# Fitting a nanobody to a Spo0A homolog

This site on the stage 0 sporulation protein A homolog from a Lachnospiraceae bacterium mixes hydrophobic side chains with charged ones and exposed backbone. A binder has to cover the greasy patches without leaving buried polar groups short of partners. No experiment supports the structures or outcomes below; both are computed predictions.

Target sequence: MKRILIIDDSPFIYKEVAATLEGLDYEVIGHAKSGEEGIAMVQELQPDIITLDIVMPGIDGIETAQKLIEIAPNTKIVMLSSLCDHDTVSEVESLGLKYLVSKPIEKEVLIETLEKVCKE

Starting nanobody: QVQLQESGGGLVQAGGSLRLSCAASGSIGRLVWMGWYRQAPGKEREQVAGIKGDGSTNYADSVKGRFTISRDNDTVYLQMNSLKPEDTAVYYCAAVYYTDGLPTGLGYYWGQGTQVTVSS

Co-folded model of the target and the binder:
């Protein structure tokens, strides 16, 4: 059972992700609604995987990812965002991250991405 | 690999119209985002318009109401109306795909660019 923390300011994202993964070997163990909250919860909950939105109030998902790589280097990060243009993808790759799933979530894409992340 | 080929650039008088095309070819995966950037001499490259795989679009404030992006299969168009001298730039097509049809990573690509010159 892989433990997932969601960092996303959307009030609906928890239900959407949990429904997508229902019956699979994943458990959503928390939902942070800001980058700052997410950084604190990572240290408390020690998730296996983080799904991380880019557009958030406060520190954005790029800045959040930079911090998470520093403080939780063994936790896998999947960017999950409506912002997926060329500039954004290039910037995410520059952090050494290789997984981004575009919103709205397509079930098959999220499941396949999580499988690839877990095989690393 | 994916190749992007722009066409439709040229010289036009202020108030005129042009239609740019960008055709993608090669090992095309599932589209995440496709769009247009432009770079005027001495300026940074800026995003002009984009279209996501789900059909949703985005525009720079400077072109809203004048430019329209659309997609037909693996070709993206930029209809540019009411052109101004300030629109003079090299226009670059850009695209983001999930690799190999399923998400194991992202491919992101540039076209070669096409010159648009708007004379006063």
């Amino acid at each position: 059972m892989k433990r997932i923390l969601i960092i996303d300011d959307s009030p609906f994202i928890y239900k959407e992700v949990a429904a997508t993964l229902e019956g699979l070997d994943y458990e959503v163990i928390g939902h942070a609604k800001s980058g700052e909250e997410g950084i604190a919860m990572v240290q408390e909950l020690q998730p296996d995987i983080i799904t991380l939105d880019i557009v958030m109030p406060g520190i954005d998902g790029i800045e959040t990812a930079q911090k998470l790589i520093e403080i939780a280097p063994n936790t896998k990060i999947v960017m999950l965002s409506s912002l997926c243009d060329h500039d954004t993808v290039s910037e995410v790759e520059s952090l050494g991250l290789k997984y981004l799933v575009s919103k709205p979530i397509e079930k098959e894409v999220l499941i396949e991405t999580l499988e690839k992340v877990c095989k690393e | 690999q994916v190749q992007l080929q722009e066409s439709g650039g040229g010289l036009v008088q202020a108030g005129g119209s042009l239609r740019l095309s960008c055709a993608a070819s090669g090992s095309i995966g599932r589209l995440v985002w496709m769009g247009w950037y432009r770079q005027a001499p001495g300026k940074e490259r800026e995003q002009v318009a984009g279209i996501k795989g789900d059909g949703s679009t985005n525009y720079a404030d400077s072109v809203k109401g004048r430019f329209t992006i659309s997609r037909d299969n693996d070709t993206v168009y930029l209809q540019m109306n009411s052109l101004k001298p300030e629109d003079t730039a090299v226009y670059y097509c850009a695209a983001v795909y999930y690799t190999d049809g399923l998400p194991t990573g992202l491919g992101y690509y540039w076209g070669q660019g096409t010159q648009v010159t708007v004379s006063s």

Numbering runs sequentially along each chain, without an antibody scheme. Initially, the binder's framework and CDR3 surround target His86, while CDR3 also reaches target Leu100, Val109 and Lys116. Each mutant is made from, and compared with, the best design so far, called the template.

## 1. Y98Q/G105I

Y98Q/G105I ranks far lower than the starting design. In the template, binder Tyr98 hydrogen-bonds to the target's Ser102 backbone and rests against its Val109, while binder Gly105 has no stable partner. The mutant cannot be placed reliably, so its contacts are unknown.

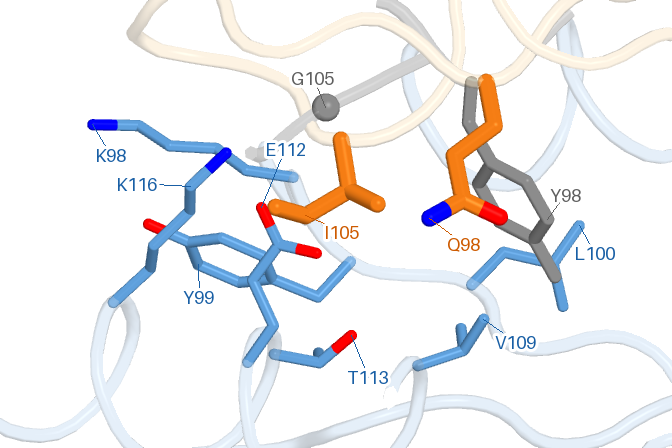
Y98Q/G105I near target Lys98, Leu100 and Val109, with old side chains gray, new ones orange and target residues blue. Each close-up shows one of several predicted models, with close polar atoms joined by dashes; only those that persist from model to model count as bonds in the text.

## 2. R30K/Y98F/L106F

The calculation is next applied to R30K/Y98F/L106F and strongly disfavors it. These conservative substitutions affect binder Arg30's salt bridge to target Glu106, the binder's Tyr98 hydroxyl, and binder Leu106's packing against target Val89 and Leu100. No dependable complex emerges to show which matters most.

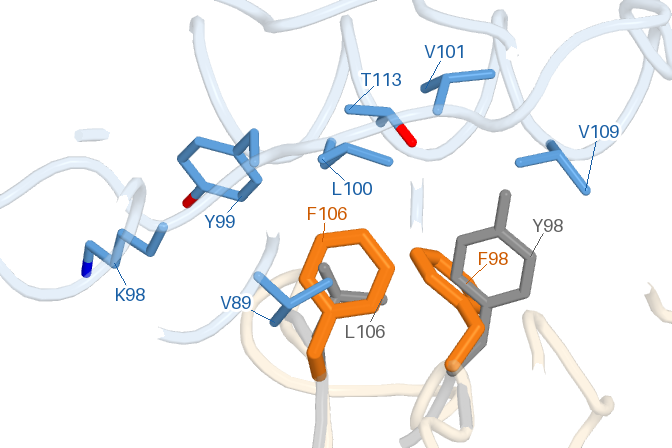
L106F and Y98F overlaid on the template's pose, near target Val89, Leu100 and Val109.

## 3. D54L/Y98R/T104M

D54L/Y98R/T104M is predicted to bind worse. Binder Leu54 gains packing on target Pro104, and binder Met104 lies against target Lys98, whereas threonine met target Lys116. Binder Arg98 still touches target Val109 but lacks the bond to target Ser102, a loss that may outweigh the added packing.

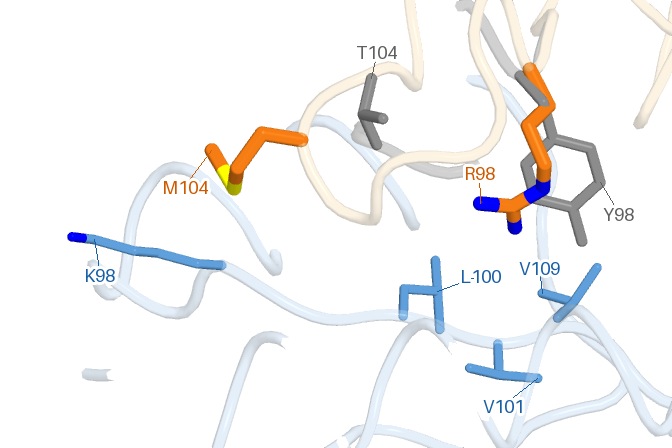
T104M and Y98R near target Lys98 and Val109, with the old binder overlaid on the new pose.

## 4. T104V/Y108L

T104V/Y108L ranks higher and becomes the template. Binder Val104 extends its packing from target Lys116 to Glu112 and Thr113, suggesting that a methyl suits their hydrocarbon portions better than a hydroxyl. Binder Leu108 still covers target His86, Val89 and Ser90 but gives up the hydrogen bond to Glu93. Neither substitution is tested alone.

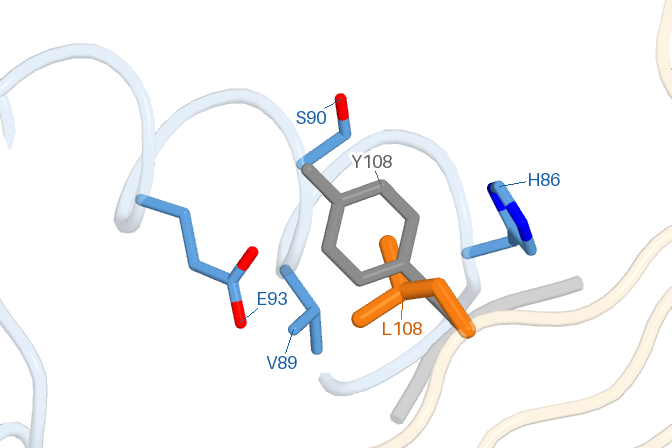
Y108L beside target His86, Val89, Ser90 and Glu93.

## 5. V96S/P103L/L108V

With V96S/P103L/L108V, predicted binding is much worse. The template's Val96 and Leu108 both cover target His86 and Val89, and its Pro103 meets target Lys116. Thinning that hydrophobic cover could be costly, although the mutant's placement is too uncertain to tell.

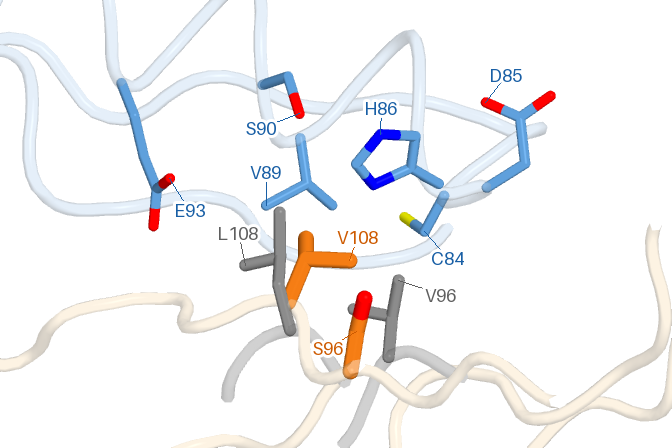
L108V and V96S around target His86 and Val89.

## 6. L102Y/V104R/L108Y

L102Y/V104R/L108Y ranks lower. Binder Tyr102 settles against target Lys116, binder Tyr108 recovers the bond to target Glu93, and binder Tyr37 shifts a hydrogen bond from target Asp87 to Asp85. However, binder Arg104 loses valine's packing, perhaps because a positive charge sits poorly near target Lys116.

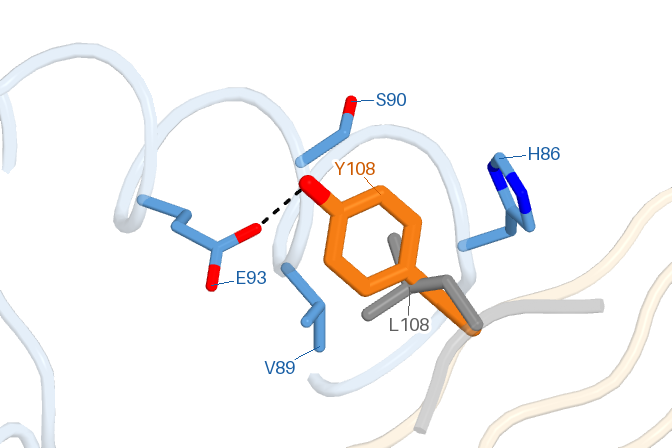
L108Y beside target His86, Val89, Ser90 and Glu93.

## 7. R30I/V96I/Y109S

R30I/V96I/Y109S is heavily disfavored. In this template, binder Arg30 and Tyr109 only graze the target, whereas binder Val96 sits against target His86 and Val89. Isoleucine might crowd that spot, but there is no trustworthy pose to check.

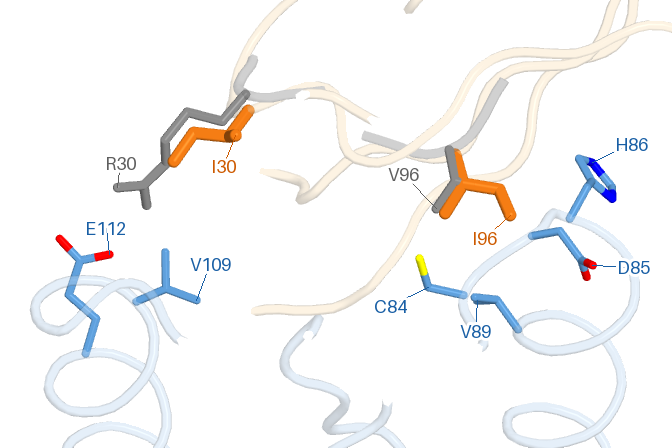
V96I and R30I overlaid on the template's pose, near target His86, Val89 and Val109.

## 8. A94V/Y109L

The pair A94V/Y109L ranks far lower. Binder Ala94 lies against target His86, which binder Tyr109 brushes. The mutant has no well-defined placement; one possibility is that a branched side chain cannot fit where alanine does.

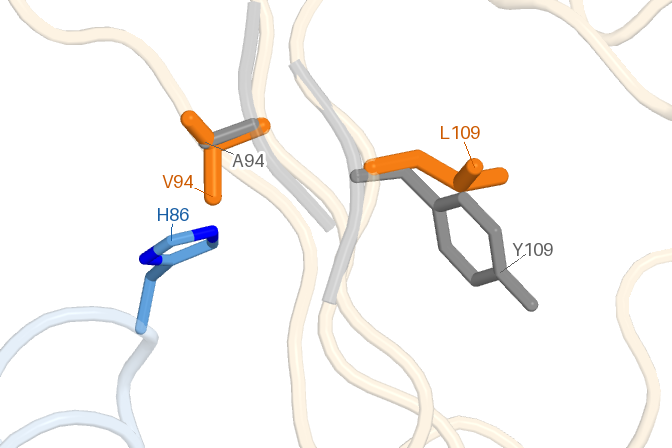
A94V/Y109L overlaid on the template's pose at target His86.

## 9. V96A/L106Y/L108I

V96A/L106Y/L108I is predicted to bind much worse. All the replaced binder side chains touch target Val89, with Leu106 also reaching target Leu100. Reshaping them together may spoil a shared hydrophobic patch, though the new contacts cannot be assigned.

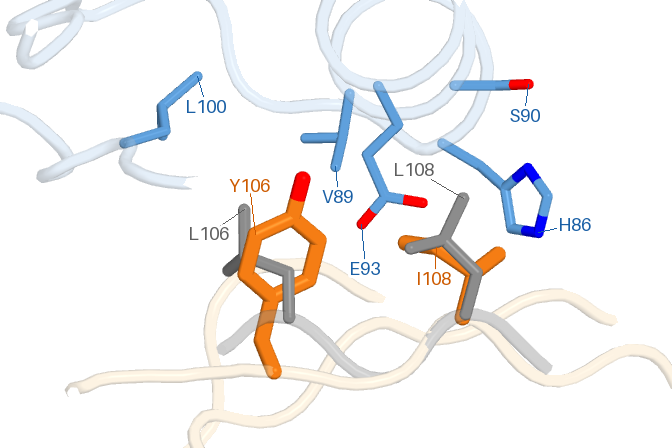
L106Y and L108I overlaid on the template's pose, near target His86, Val89 and Leu100.

## 10. V32I/G101D/P103G

V32I/G101D/P103G is favored by the calculation and carried forward. Binder Ile32 keeps valine's contact with target Cys84, while binder Asp101 finds no lasting partner. Binder Gly103 loses proline's packing on target Lys116 and only skims Glu112, and binder Leu106 loosens from target Val89. These contacts do not explain the gain.

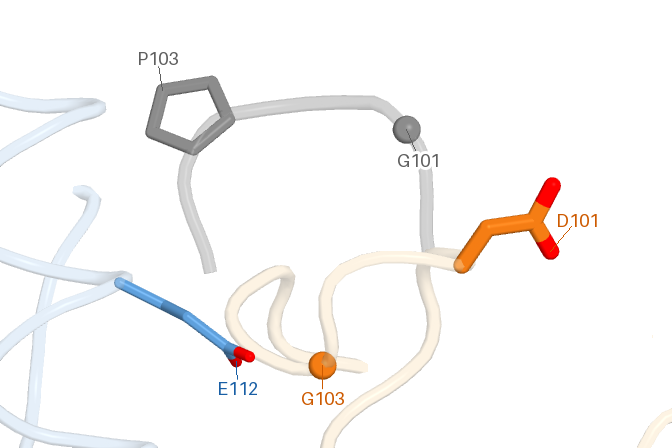
P103G and G101D near target Glu112, with the old binder overlaid on the new pose.

## 11. Y98Q/G105I

On the updated template, Y98Q/G105I ranks far lower. Binder Gln98 loses the bond to target Ser102 and scarcely reaches Val109. Binder Ile105 only grazes target Lys98, and renewed packing of binder Leu106 on target Val89 apparently cannot compensate.

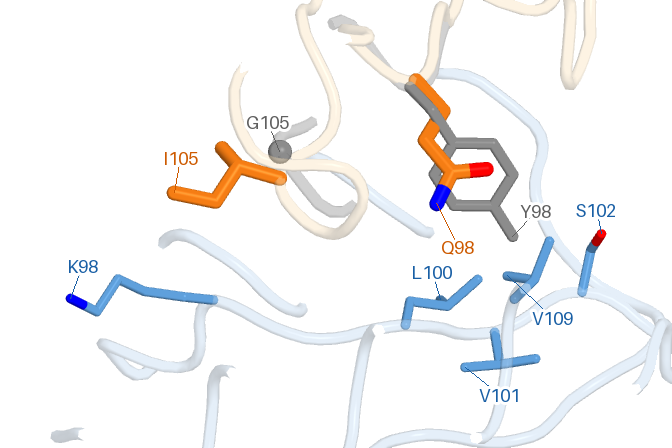
Y98Q/G105I near target Lys98, Ser102 and Val109.

## 12. G105I/L106D/L108Y

G105I/L106D/L108Y is predicted to bind better and becomes the template. Binder Ile105 now nestles among target Val92, Glu93, Lys98, Tyr99 and Leu100, pairing backbones with that lysine. Binder Asp106 has no stable contact, while binder Tyr108 regains the bond to target Glu93. Target Lys116 gains a salt bridge to binder Asp101 and a hydrogen bond to the binder's Leu102 backbone, although some packing on target Cys84 and Thr113 is lost.

The same isoleucine hardly engages in mutant 11. Keeping binder Tyr98, or replacing binder Leu106 with a water-loving residue, may let the loop settle differently.

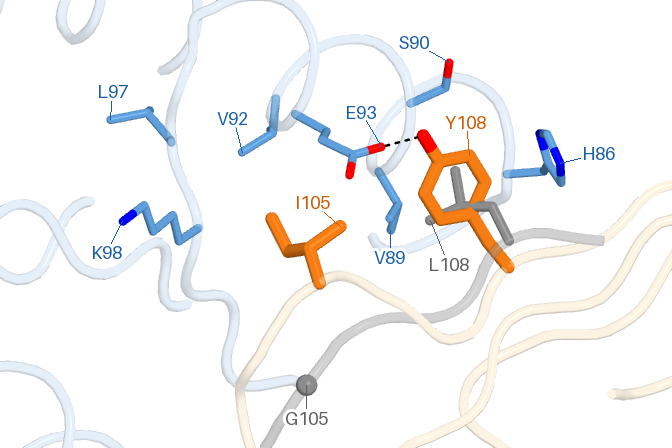
L108Y and G105I near target His86, Val92, Glu93 and Lys98.

## 13. D54R/D101S/G103Q

D54R/D101S/G103Q ranks much lower. Binder Arg54 gains a salt bridge to target Glu106, and binder Gln103 hydrogen-bonds to target Thr113. Yet glycine's backbone bond to target Leu100 disappears, and target Lys116, though still touching binder Ser101, loses its salt bridge and its bond to binder Leu102. The original loop arrangement seems worth more than the new contacts.

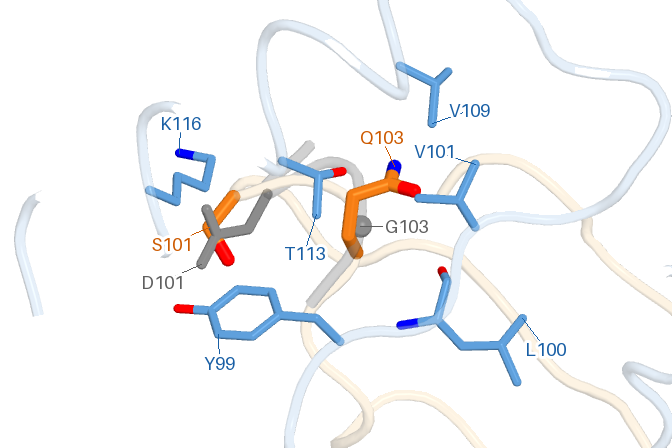
G103Q and D101S near target Leu100, Thr113 and Lys116.

## 14. T99P/L102V/Y108L

For T99P/L102V/Y108L, the prediction is worse binding. Binder position 99 stays out of steady contact. Target Lys116 loses its bond to binder residue 102 and its salt bridge to binder Asp101, while binder Leu108 cannot hydrogen-bond to target Glu93. Since Y108L is also part of favored mutant 4, the losses at the lysine may matter more.

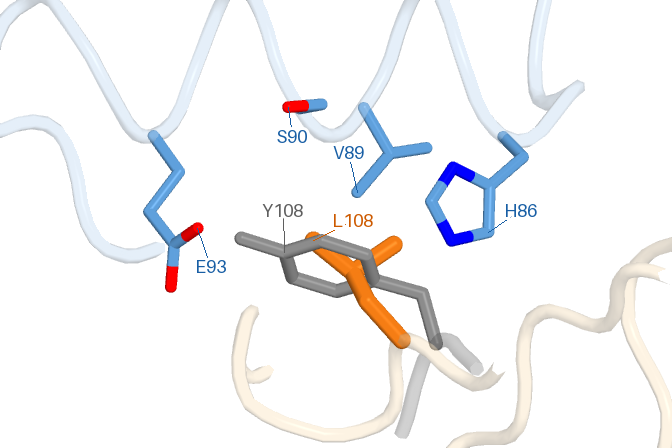
Y108L beside target His86, Val89, Ser90 and Glu93.

## 15. I32P/L102G/Y108N

I32P/L102G/Y108N is strongly disfavored. Binder Pro32 hardly reaches target Cys84, and binder Gly102 loses both firm packing on target Val109 and the bond to Lys116. Binder Asn108 hydrogen-bonds to target His86 but no longer reaches Ser90 or Glu93. Reduced coverage across the site is a plausible cause.

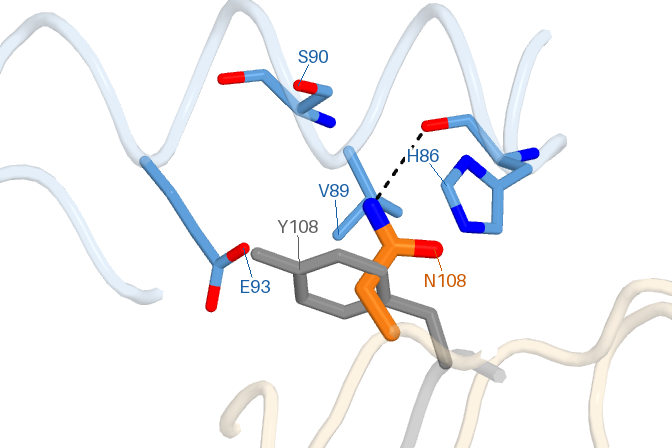
Y108N beside target His86, Val89, Ser90 and Glu93.

## 16. Y98R/G103T/V104F

Y98R/G103T/V104F ranks far below the template. Binder Arg98 trades the bond to target Ser102 for a salt bridge to Glu112. Binder Thr103 touches target Tyr99 but loses the backbone pairing with Leu100, and binder Phe104 moves from target Tyr99 and Lys116 to Leu100. Again, side-chain contacts appear to be poor replacements for bonds to the target backbone.

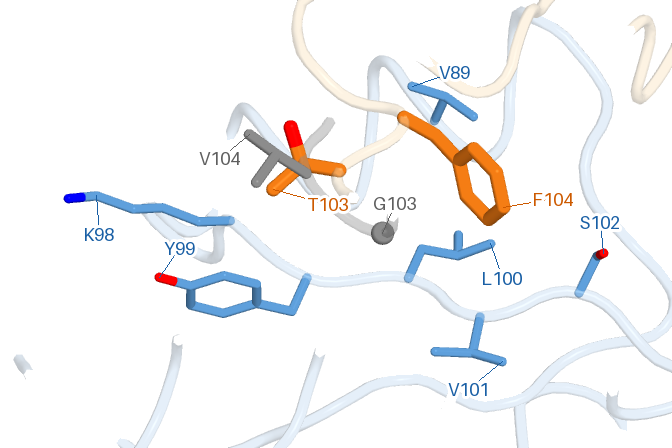
V104F and G103T near target Tyr99 and Leu100, with the old binder overlaid on the new pose.

## 17. Y98W/G103S/Y109R

Y98W/G103S/Y109R is predicted to bind far worse. The template's Tyr98, Gly103 and Tyr109 hydrogen-bond to target Ser102, Leu100 and His86, respectively. Without a reliable model of the mutant complex, the damage cannot be traced to one position.

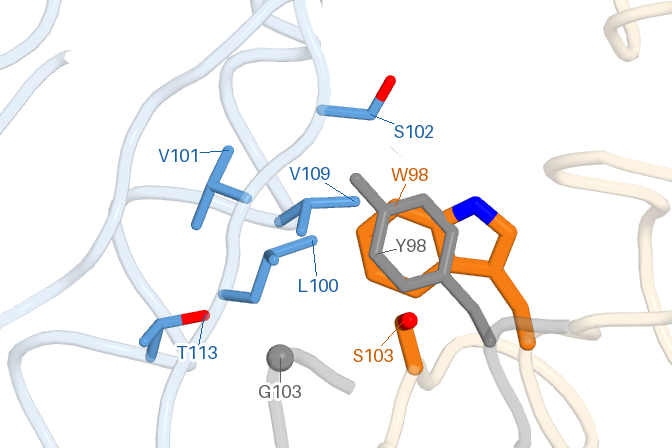
G103S and Y98W overlaid on the template's pose, near target Leu100, Ser102 and Val109.

## What this target wants from a binder

Mutant 12 is the overall best, ranking far higher than the start with a confidently predicted interface. It carries V32I/G101D/P103G/T104V/G105I/L106D, with binder Tyr108 restored.

Final nanobody: QVQLQESGGGLVQAGGSLRLSCAASGSIGRLIWMGWYRQAPGKEREQVAGIKGDGSTNYADSVKGRFTISRDNDTVYLQMNSLKPEDTAVYYCAAVYYTDDLGVIDGYYWGQGTQVTVSS

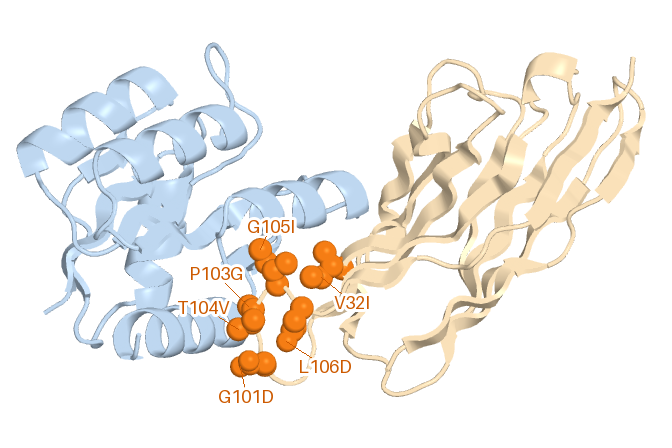
The final complex, with the target pale blue, the binder pale orange and side chains that differ from the start as orange spheres.

Substitutions always come in groups here, so preferences at single positions are inferences. Around target Asp85, His86, Asp87 and Val89, the predictions favor keeping the binder's compact Ala94 and Val96. Its aromatic Trp33, Tyr37 and Trp110 and polar Gln47 also contact this patch but are never varied. Binder position 108 accepts leucine or tyrosine, with tyrosine also reaching target Glu93.

Along the target's strand and adjoining loop, the calculation favors hydrogen bonds to the backbone, made by the binder's Tyr98 side chain and its Gly103 and Ile105 main chain. Aliphatic side chains at binder 104 and 105 supply packing, while binder Asp101 and Leu102 hold target Lys116.

The predictions disfavor every mutant that replaces binder Tyr98, alters Ala94 or Val96, adds a side chain to Gly103, or puts a long or bulky residue at 104, even when new contacts form elsewhere.